# Reading a minibinder interface on a YhcG N-terminal domain protein

A phenylalanine sits on a helix of our target, a YhcG N-terminal domain-containing protein from Pseudomonadota, with both greasy and acidic neighbours. What should a 71-residue minibinder place against it? All structures here are generated by a model, and all binding effects are predicted from them, not measured.

Target: MTKKSNLTVKAPGAVNEVALLADLRGLIQAARLRIATAANSTHTMLCWHVGQRLLRENLQDGRGAYGKQILATVAQQLVADFGEGYSYSSLTRMVRFAESMADQAIVATLSQELSWSHFQALLPIKDPLARDFYAEMCRIERWNVRTLRQKVGGMPTSPALDQRAYGMSAATSVVQDLQEIRF

Starting binder: MDLREAFRFNSDIFLRIVRRHRDELSPEEFVEGLEWFKEWFKEEYGDDDDDEEDEELLDELMEEFIERLAQ

Computed backbone of the complex, before any changes:
């Protein structure tokens, strides 16, 4: 709820110290929040762009010993230059992040409300619909990272290959219609 | 919030996500996502004391959702 200002309606020459402090606290807290949000969003987008750049070189962890050696060498140089945030494990997570969430516009929008730590908690979710649903719930419900991790840890395990939607004959018909219309 | 209202709220969010992925996912991946959503909703809003009645309602709500998705 946005606070309405009534400063023009008060008695002449009186200072309402309580209202003044509340207004000033609001301004300061809002500015601090915007700064923190911008810093988090910038860091997330950096991680995404680093991951994308590494993906162009085919450096995902499935590239065997050669790819691991290159990534380890790059990590050593980046750690020396910029610190532990660019360790081998961090670069691997950045690659997975960019691979899993390939749409830059979607990531940019989510990063305004989700931190790098939120995205790291989402990466273990293999089902892209479930992952995006939890990302959206984080944004709408304002889950912090601890809450998101708890939700992910309690998430139903769906054996993707051995189980299908209940009502298989009806679900099969809908899937076939989706294939004809949307695929 | 009753079960129908909770389902409508969460399924409206999920519907947008499913439609966003329309061109990316195989039919099997869609079915897996639908199964995941049903189980997620049951775990989040289900009650052990009302499982039989809630499961019948949830099956109905999922059928309605699938009809909305097919539109």
């Amino acid at each position: 709820m946005t606070k309405k200002s009534n400063l023009t309606v008060k008695a002449p020459g009186a200072v309402n110290e309580v209202a003044l402090l509340a207004d000033l606290r609001g301004l300061i807290q809002a500015a601090r929040l915007r700064i923190a949000t911008a810093a988090n969003s910038t860091h997330t987008m950096l991680c995404w762009h680093v991951g994308q750049r590494l993906l162009r070189e085919n450096l995902q962890d499935g590239r065997g010993a050669y790819g691991k050696q290159i990534l380890a060498t790059v990590a050593q140089q980046l750690v020396a230059d910029f610190g532990e945030g660019y360790s081998y494990s961090s670069l691997t997570r950045m690659v997975r992040f960019a691979e899993s969430m390939a749409d830059q516009a979607i990531v940019a929008t989510l990063s305004q409300e989700l931190s790098w730590s939120h995205f790291q908690a989402l990466l273990p979710i293999k089902d892209p619909l479930a992952r995006d649903f939890y990302a959206e719930m984080c944004r709408i419900e304002r889950w912090n990272v601890r809450t998101l991790r708890q939700k992910v840890g309690g998430m139903p395990t769906s054996p993707a290959l051995d189980q299908r939607a209940y009502g298989m004959s009806a679900a099969t018909s809908v899937v076939q219609d989706l294939q004809e219309i949307r695929f | 919030m009753d079960l129908r209202e909770a389902f409508r709220f969460n399924s409206d969010i999920f519907l947008r996500i499913v439609r966003r992925h329309r061109d990316e996912l195989s039919p099997e991946e869609f079915v897996e996502g639908l199964e995941w959503f049903k189980e997620w909703f049951k775990e989040e809003y289900g009650d052990d004391d009302d499982d039989e009645e809630d499961e019948e309602l949830l099956d109905e709500l999922m059928e309605e959702f699938i009809e909305r998705l097919a539109q």

The binder's first two helices flank that residue, target Phe133. Positions up to 71 below are the binder's, and higher numbers are the target's. Each mutant is compared with the parent, the best design so far.

## His21 to Arg, Phe30 to Ile, Leu34 to Val, Glu35 to Asp

His21 rests on target Leu129 and hydrogen-bonds to Asp132. Phe30 grazes Leu129, Leu34 has no steady partner, and Glu35 meets Arg164 and Ala165. Do these mutations compromise recognition?

Result: No, predicted recognition improves, and this mutant becomes the parent. Arg21 keeps Leu129 and forms a salt bridge with Asp132, despite nearby Arg131. Ile30 reaches Leu178, Val34 brushes Val174, and Asp35 meets Ala160 and Ala171. The charge pairing plausibly helps, though no mutation is isolated.

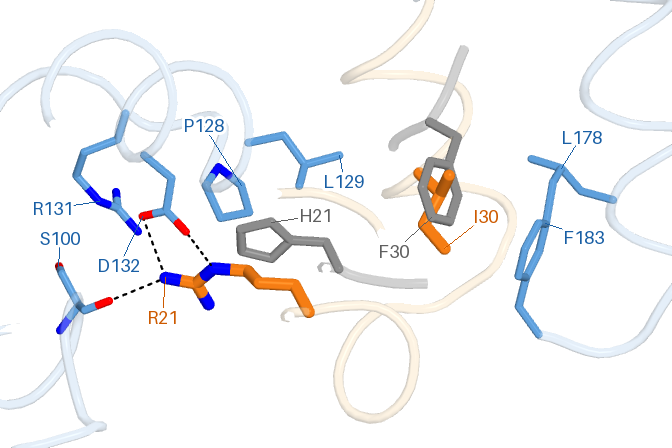
His21 to Arg and Phe30 to Ile near target Leu129, Asp132 and Leu178, with old side chains gray, new ones orange and target residues blue. These views use one predicted model apiece and draw its polar contacts as dashes; some don't hold up in repeat predictions, and the text doesn't count them.

## Arg16 to Lys, Arg22 to Gln, Glu29 to Leu, Val34 to Phe

Arg16 pairs with target Glu136, Arg22 is free, and Glu29 and Val34 skim Leu129 and Val174. Does this set hurt binding?

Result: Yes, predicted binding suffers badly, and no reliable pose emerges. Lysine keeps the charge but shortens the reach, and phenylalanine may crowd helix 2; the cause is unresolved.

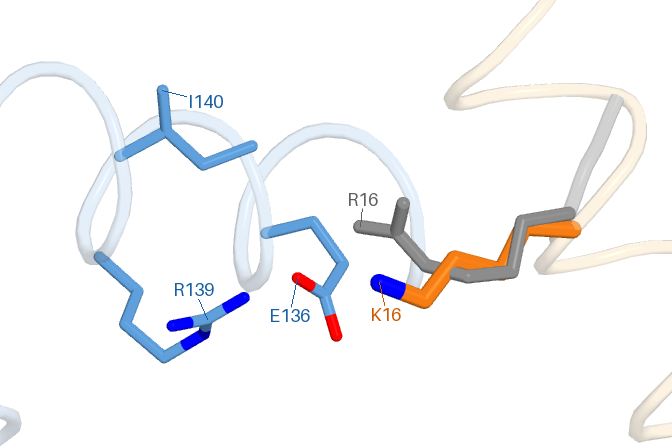
Arg16 to Lys beside target Glu136, Arg139 and Ile140.

## Arg20 to Tyr, Gly33 to Leu, Trp40 to Asp

Arg20 touches target Ile106 and pairs with Asp132. Gly33 lies by Asp127 and Leu129. Trp40 covers Phe133, Tyr134 and Pro156, hydrogen-bonding to Tyr134. True or false: these mutations weaken the binder.

Result: True, it is predicted to be far weaker, with no trustworthy placement. Aspartate probably suits an aromatic patch poorly, and tyrosine cannot replace a salt bridge.

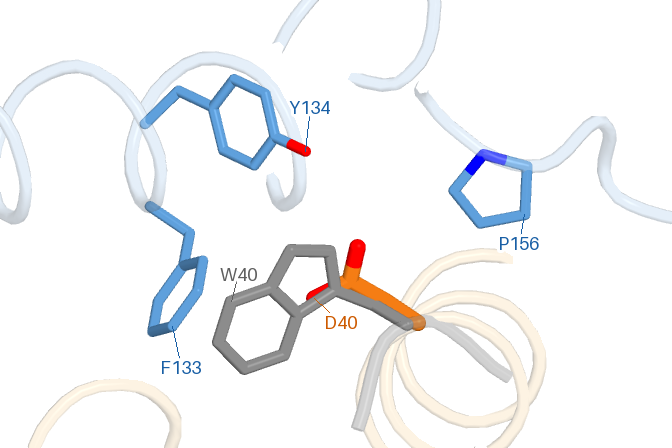
Trp40 to Asp, overlaid on the parent's pose, with target Phe133, Tyr134 and Pro156.

## Arg22 to Glu, Glu32 to Gly, Phe37 to Ile, Trp40 to Tyr

Arg22 has no partner, Glu32 pairs with target Arg164, and Phe37 and Trp40 both press on Phe133. Is recognition compromised?

Result: Yes, severely in the prediction, which finds no dependable pose. Shrinking both aromatics may leave Phe133 poorly covered, while glycine may loosen the helix.

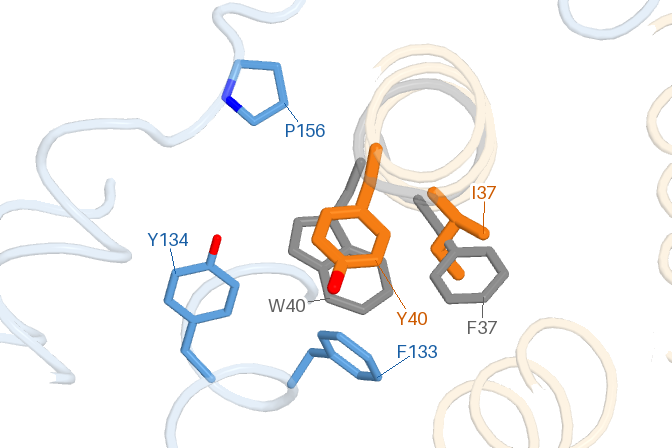
Trp40 to Tyr and Phe37 to Ile, overlaid on the parent's pose, by target Phe133 and Tyr134.

## Arg21 to Met, Arg22 to Lys, Glu63 to Pro, Leu69 to Ile

Arg21 engages target Leu129 and Asp132, Leu69 touches Leu178, and Arg22 and Glu63 lack partners. Do these mutations hurt binding?

Result: Yes, they hurt modelled binding. Met21 touches Asp132 without pairing charges, Ile17 leaves Leu129, and the other new residues make no steady contact. The missing salt bridge is a suspect, as is proline within helix 3.

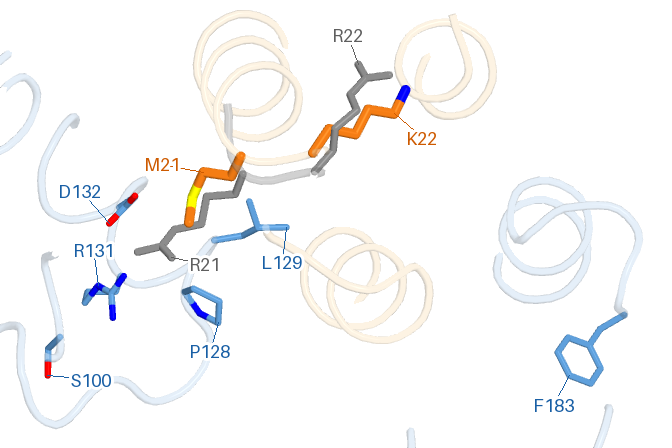
Arg21 to Met and Arg22 to Lys near target Leu129, Arg131 and Asp132.

## Asn10 to Met, Glu32 to Ser, Trp40 to Tyr

Asn10 grazes target Phe133 and Met137, Glu32 pairs with Arg164, and Trp40 spans Phe133, Tyr134 and Pro156. True or false: this mutant binds more weakly.

Result: False; predicted binding barely shifts, and the parent stays. Tyr40 retains Phe133 and Tyr134 but loses Pro156 and the hydrogen bond. Ser32 gives up the salt bridge, and Met10 settles on Phe133, perhaps compensating. Tyrosine can evidently serve at 40 in this setting.

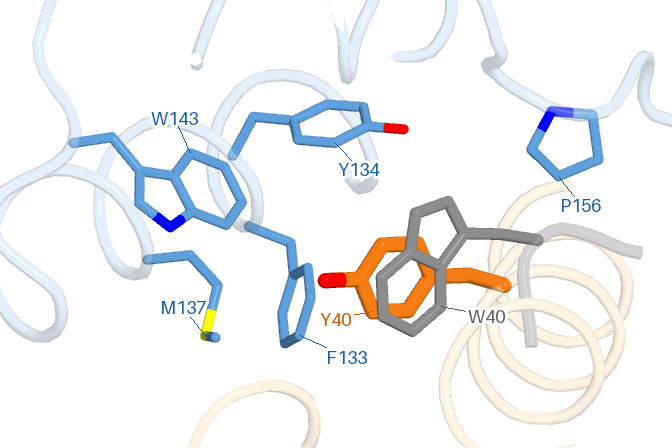
Trp40 to Tyr among target Phe133, Tyr134 and Pro156.

## Glu29 to Tyr, Ile30 to Leu, Phe37 to Lys, Glu39 to Thr

Glu29 skims target Leu129, Ile30 meets Leu178, Phe37 meets Phe133, and Glu39 lies on Pro156 and Pro159. Does recognition suffer?

Result: Yes, computed recognition falls steeply, leaving no credible pose. Lysine against Phe133 is a likely culprit, since burying a charge is costly.

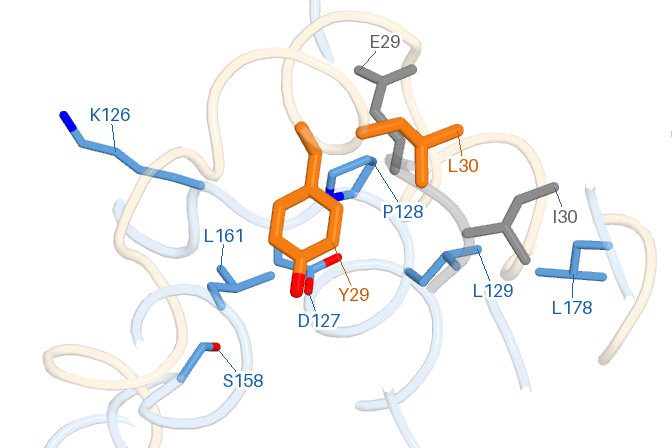
Ile30 to Leu and Glu29 to Tyr, overlaid on the parent's pose, near target Leu129 and Leu178.

## Ile17 to Leu, Arg21 to Gln, Leu25 to Ala, Leu69 to Met

Ile17, Arg21 and loop residue Leu25 surround target Leu129, with Ile17 also on Phe133 and Arg21 paired with Asp132. Leu69 touches Leu178. Do these mutations hurt binding?

Result: Yes, predicted binding drops sharply, and the placement is uncertain. Disturbing both the packing around Leu129 and the adjacent salt bridge probably costs too much.

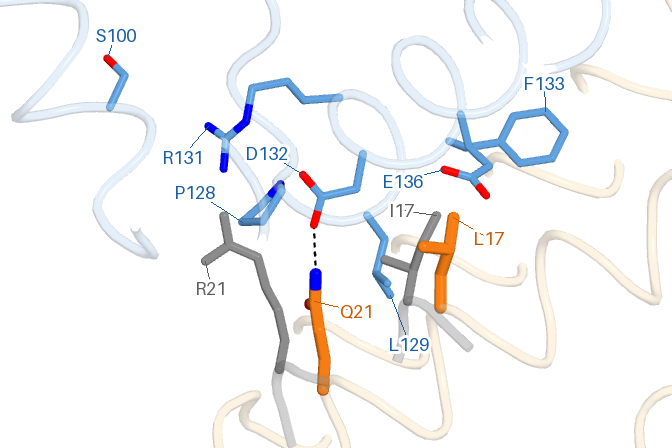
Ile17 to Leu and Arg21 to Gln beside target Leu129, Asp132 and Phe133.

## Glu29 to Tyr, Asp35 to Glu, Lys38 to Tyr, Ala70 to Phe

Glu29 brushes target Leu129, Asp35 meets Ala160 and Ala171, Lys38 is free, and Ala70 touches Ile181. True or false: the binder weakens.

Result: True, it is modelled as much weaker. Phe70 adds Leu178, but Glu35 makes only glancing contacts and the tyrosines add nothing. Ile17 and Arg21 leave Leu129, and Arg20 loses its bridge to Asp132. These indirect losses may explain the fall.

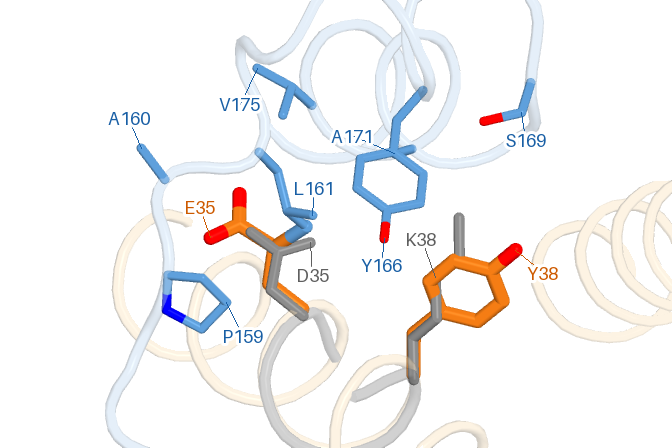
Asp35 to Glu and Lys38 to Tyr near target Pro159, Leu161 and Val175.

## Ile30 to Tyr, Val31 to Thr, Glu39 to Pro, Glu43 to Lys

Ile30 touches target Leu178, Val31 touches Val174 and Val175, and both glutamates lie on Pro156. Do these mutations compromise recognition?

Result: No, predicted recognition is about the same, so the parent remains. The pose shifts, those contacts go, and Trp36 and Trp40 lose Met155 and Pro156, respectively. Lys43 hydrogen-bonds to the Gly154 backbone, possibly offsetting the losses.

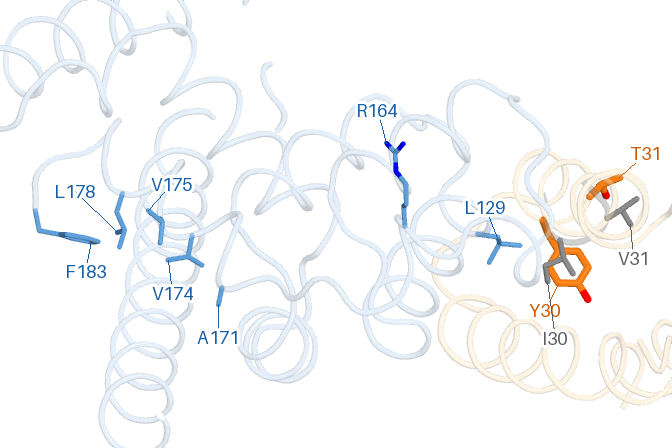
Val31 to Thr and Ile30 to Tyr near target Leu129, Val174 and Leu178.

## Arg22 to Ile, Glu28 to Ile, Val31 to Trp, Ala70 to Phe

Arg22 is free, Glu28 grazes target Arg164, Val31 meets Val174 and Val175, and Ala70 meets Ile181. Does the extra hydrophobic surface hurt binding?

Result: Yes, computed binding is far poorer. Ile28 and Trp31 reach Leu161 and Phe70 reaches Asp177 and Leu178, yet Arg20 again loses its bridge to Asp132. Peripheral packing seems a poor substitute.

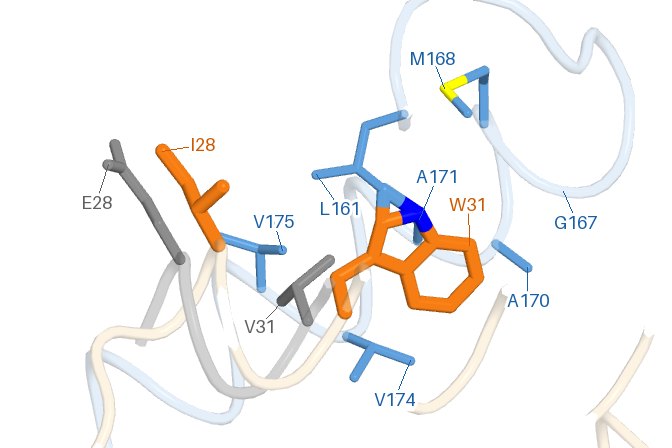
Val31 to Trp and Glu28 to Ile by target Leu161, Ala171 and Val174.

## Glu32 to Asp, Trp36 to Val, Phe37 to Ser, Leu69 to Val

Glu32 pairs with target Arg164, Trp36 spans Ala130, Phe133, Tyr134 and Met155, Phe37 adjoins Phe133, and Leu69 touches Leu178. True or false: this mutant is weaker.

Result: True, much weaker by prediction, with no convincing pose. Removing both rings probably hollows out the interface.

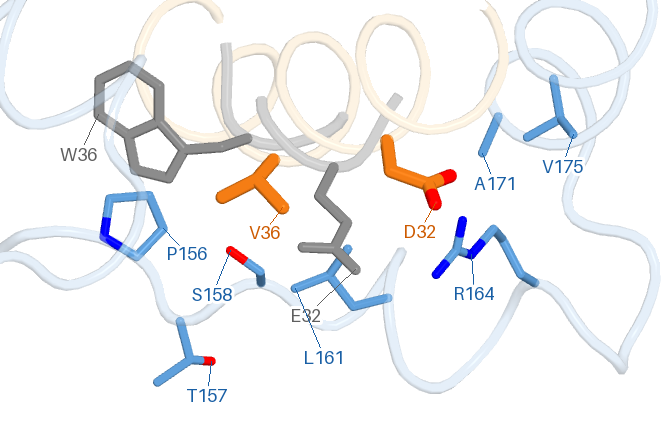
Trp36 to Val and Glu32 to Asp, overlaid on the parent's pose, near target Pro156 and Arg164.

## Glu39 to Ala, Glu63 to Ala, Ile66 to Val

Glu39 lies on target Pro156 and Pro159, Glu63 has no partner, and Ile66 touches Val174. Is recognition compromised?

Result: No, modelled recognition improves, giving a new parent. Ala39 keeps Pro156, Ala63 stays clear, Val66 meets Asp177, and Arg16 no longer sits near like-charged Arg139. Helix-friendly alanine may suit a proline surface better than a carboxylate does, but the credit cannot be divided.

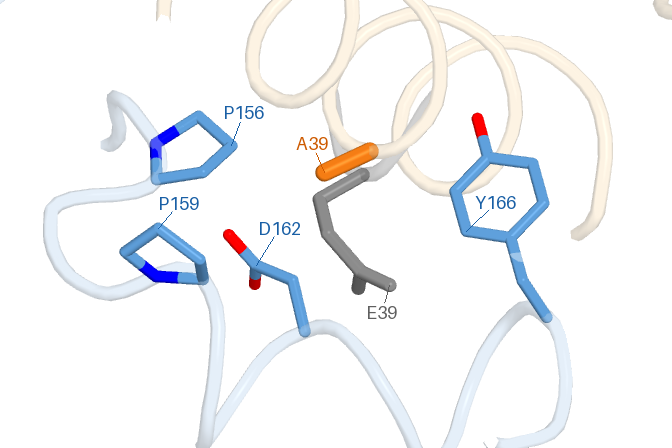
Glu39 to Ala beside target Pro156 and Pro159.

## Phe14 to Asn, Glu32 to Pro, Glu44 to Gly, Asp59 to Pro

Phe14 covers target Leu129 and Phe133, Glu32 skims Asp127, Glu44 pairs with Lys151, and Asp59 is free. Do these mutations hurt binding?

Result: Yes, expected binding collapses, and no pose is reliable. A central ring is gone, and prolines and glycine may destabilize the helices.

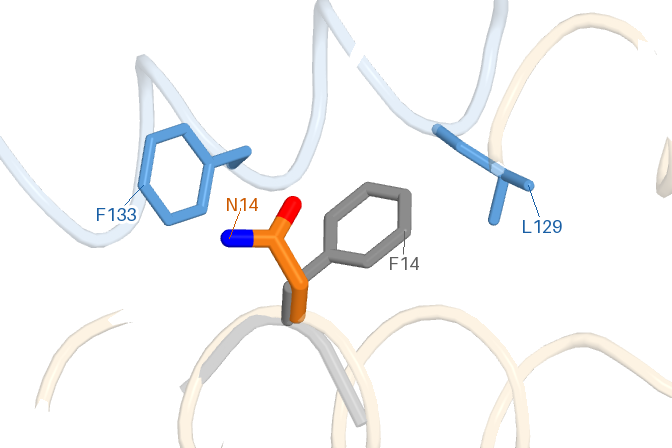
Phe14 to Asn, overlaid on the parent's pose, against target Leu129 and Phe133.

## Asn10 to His, Glu32 to Asp, Glu43 to Gln, Leu69 to Ala

Asn10 touches target Phe133, Glu32 skims Asp127, Glu43 has no steady partner in this parent, and Leu69 meets Leu178, Ile181 and Phe183. True or false: the binder weakens.

Result: False, it is predicted to be stronger and becomes the parent. His10 lies against Phe133 and Met137, Gln43 hydrogen-bonds to the Gly154 backbone, and Asp32 still skims Asp127. The added ring and hydrogen-bond donor plausibly outweigh losing position 69's contacts and the bridge from Glu44 to Lys151.

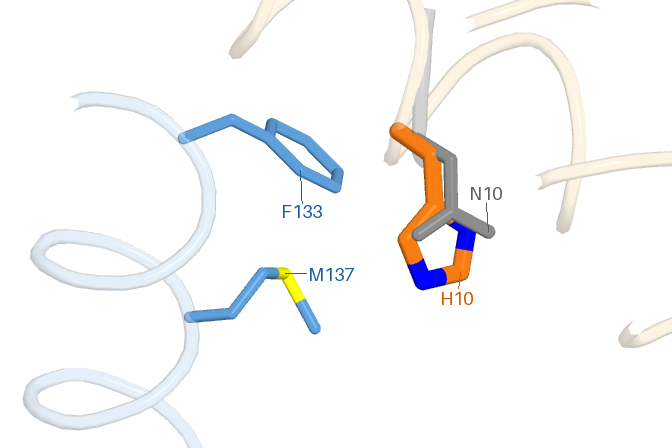
Asn10 to His beside target Phe133 and Met137.

## Phe14 to Arg, Arg21 to Leu, Trp40 to Tyr

Phe14 and Trp40 flank target Phe133, while Arg21 engages Leu129 and Asp132. Do these mutations compromise recognition?

Result: Yes, predicted recognition is badly compromised, without a settled pose. Since Tyr40 is tolerated elsewhere, suspicion falls on the charge added at 14 and removed at 21.

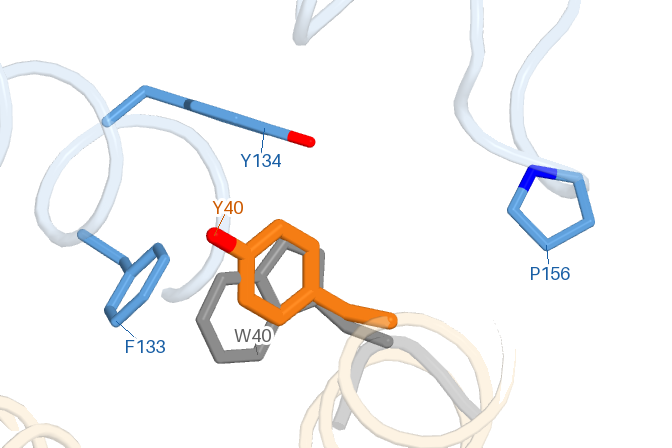
Trp40 to Tyr with target Phe133, Tyr134 and Pro156.

## Ile17 to Leu, Arg21 to Tyr, Glu29 to Met, Gln43 to Tyr

Ile17 meets target Asp132 and Phe133, Arg21 pairs with Asp132, Glu29 grazes Leu129, and Gln43 bonds to Gly154. Does this set hurt binding?

Result: Yes, greatly in the model. The binder shifts, with Met29 on Tyr166 and Tyr43 on Pro156. Leu17 and Tyr21 lack steady contacts and Arg20 releases Asp132, suggesting that helix 1 has lost its anchor.

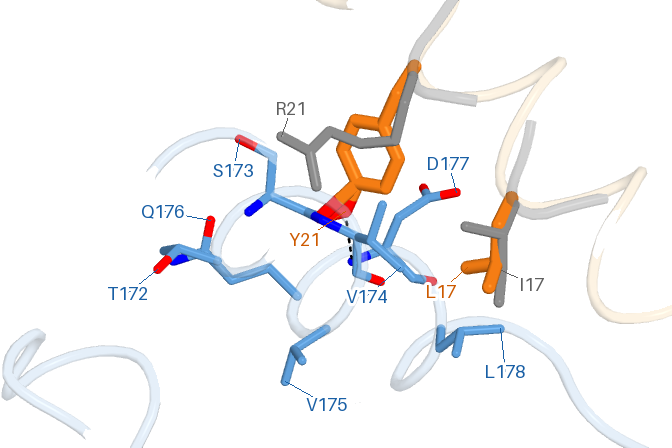
Arg21 to Tyr and Ile17 to Leu, with the parent overlaid on the new pose, near target Thr172 through Leu178.

## Ile13 to Asn, Phe14 to Ile, Ala39 to Arg

Ile13 touches target Phe133 and Ile140, Phe14 touches Leu129 and Phe133, and Ala39 touches Pro156. True or false: these mutations weaken the binder.

Result: True, predicted binding weakens. Asn13 and Ile14 keep only Phe133, and Arg20 switches from Asp132 to Glu136. Arg39 gains a hydrogen bond to the Thr157 backbone, apparently too little to repay the thinner packing.

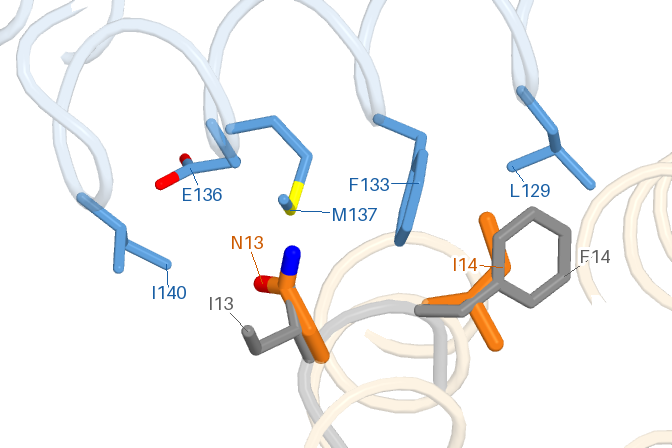
Ile13 to Asn and Phe14 to Ile, with the parent overlaid on the new pose, by target Leu129, Phe133 and Ile140.

## What does this target want?

The best design is the parent that gains His10, Asp32, Gln43 and Ala69. Its interface is confidently modelled, and its predicted binding is far better than the start's.

Final binder: MDLREAFRFHSDIFLRIVRRRRDELSPEEIVDGVDWFKAWFKQEYGDDDDDEEDEELLDELMAEFVERAAQ

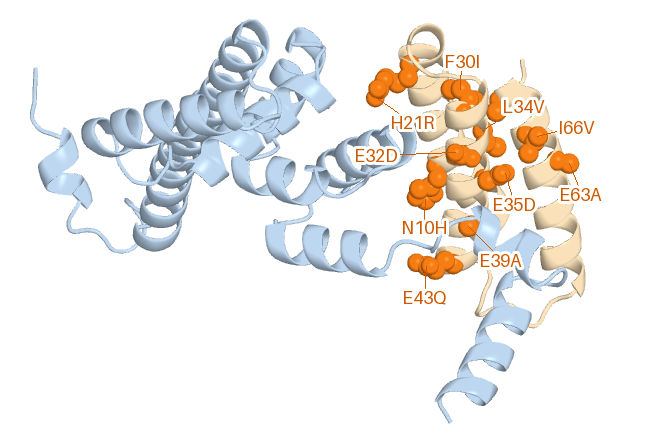
The final complex, with target pale blue, binder pale orange and side chains that differ from the start as orange spheres.

The predictions favor enclosing target Phe133 with rings at binder positions 14, 36, 37 and 40, supported by Ile13, Ile17 and His10. Phe14, Val18 and Leu25 give Leu129 nonpolar cover, and Arg20 and Arg21 give Asp132 positive partners. At the target's loop, they favor small Ala39 against Pro156 and a hydrogen-bond donor at 43 for the Gly154 backbone.

They disfavor small or charged replacements for the central aromatics, neutral replacements for the paired arginines, and peripheral bulk gained at the expense of Asp132. Because the mutations come in groups, these preferences remain inferences.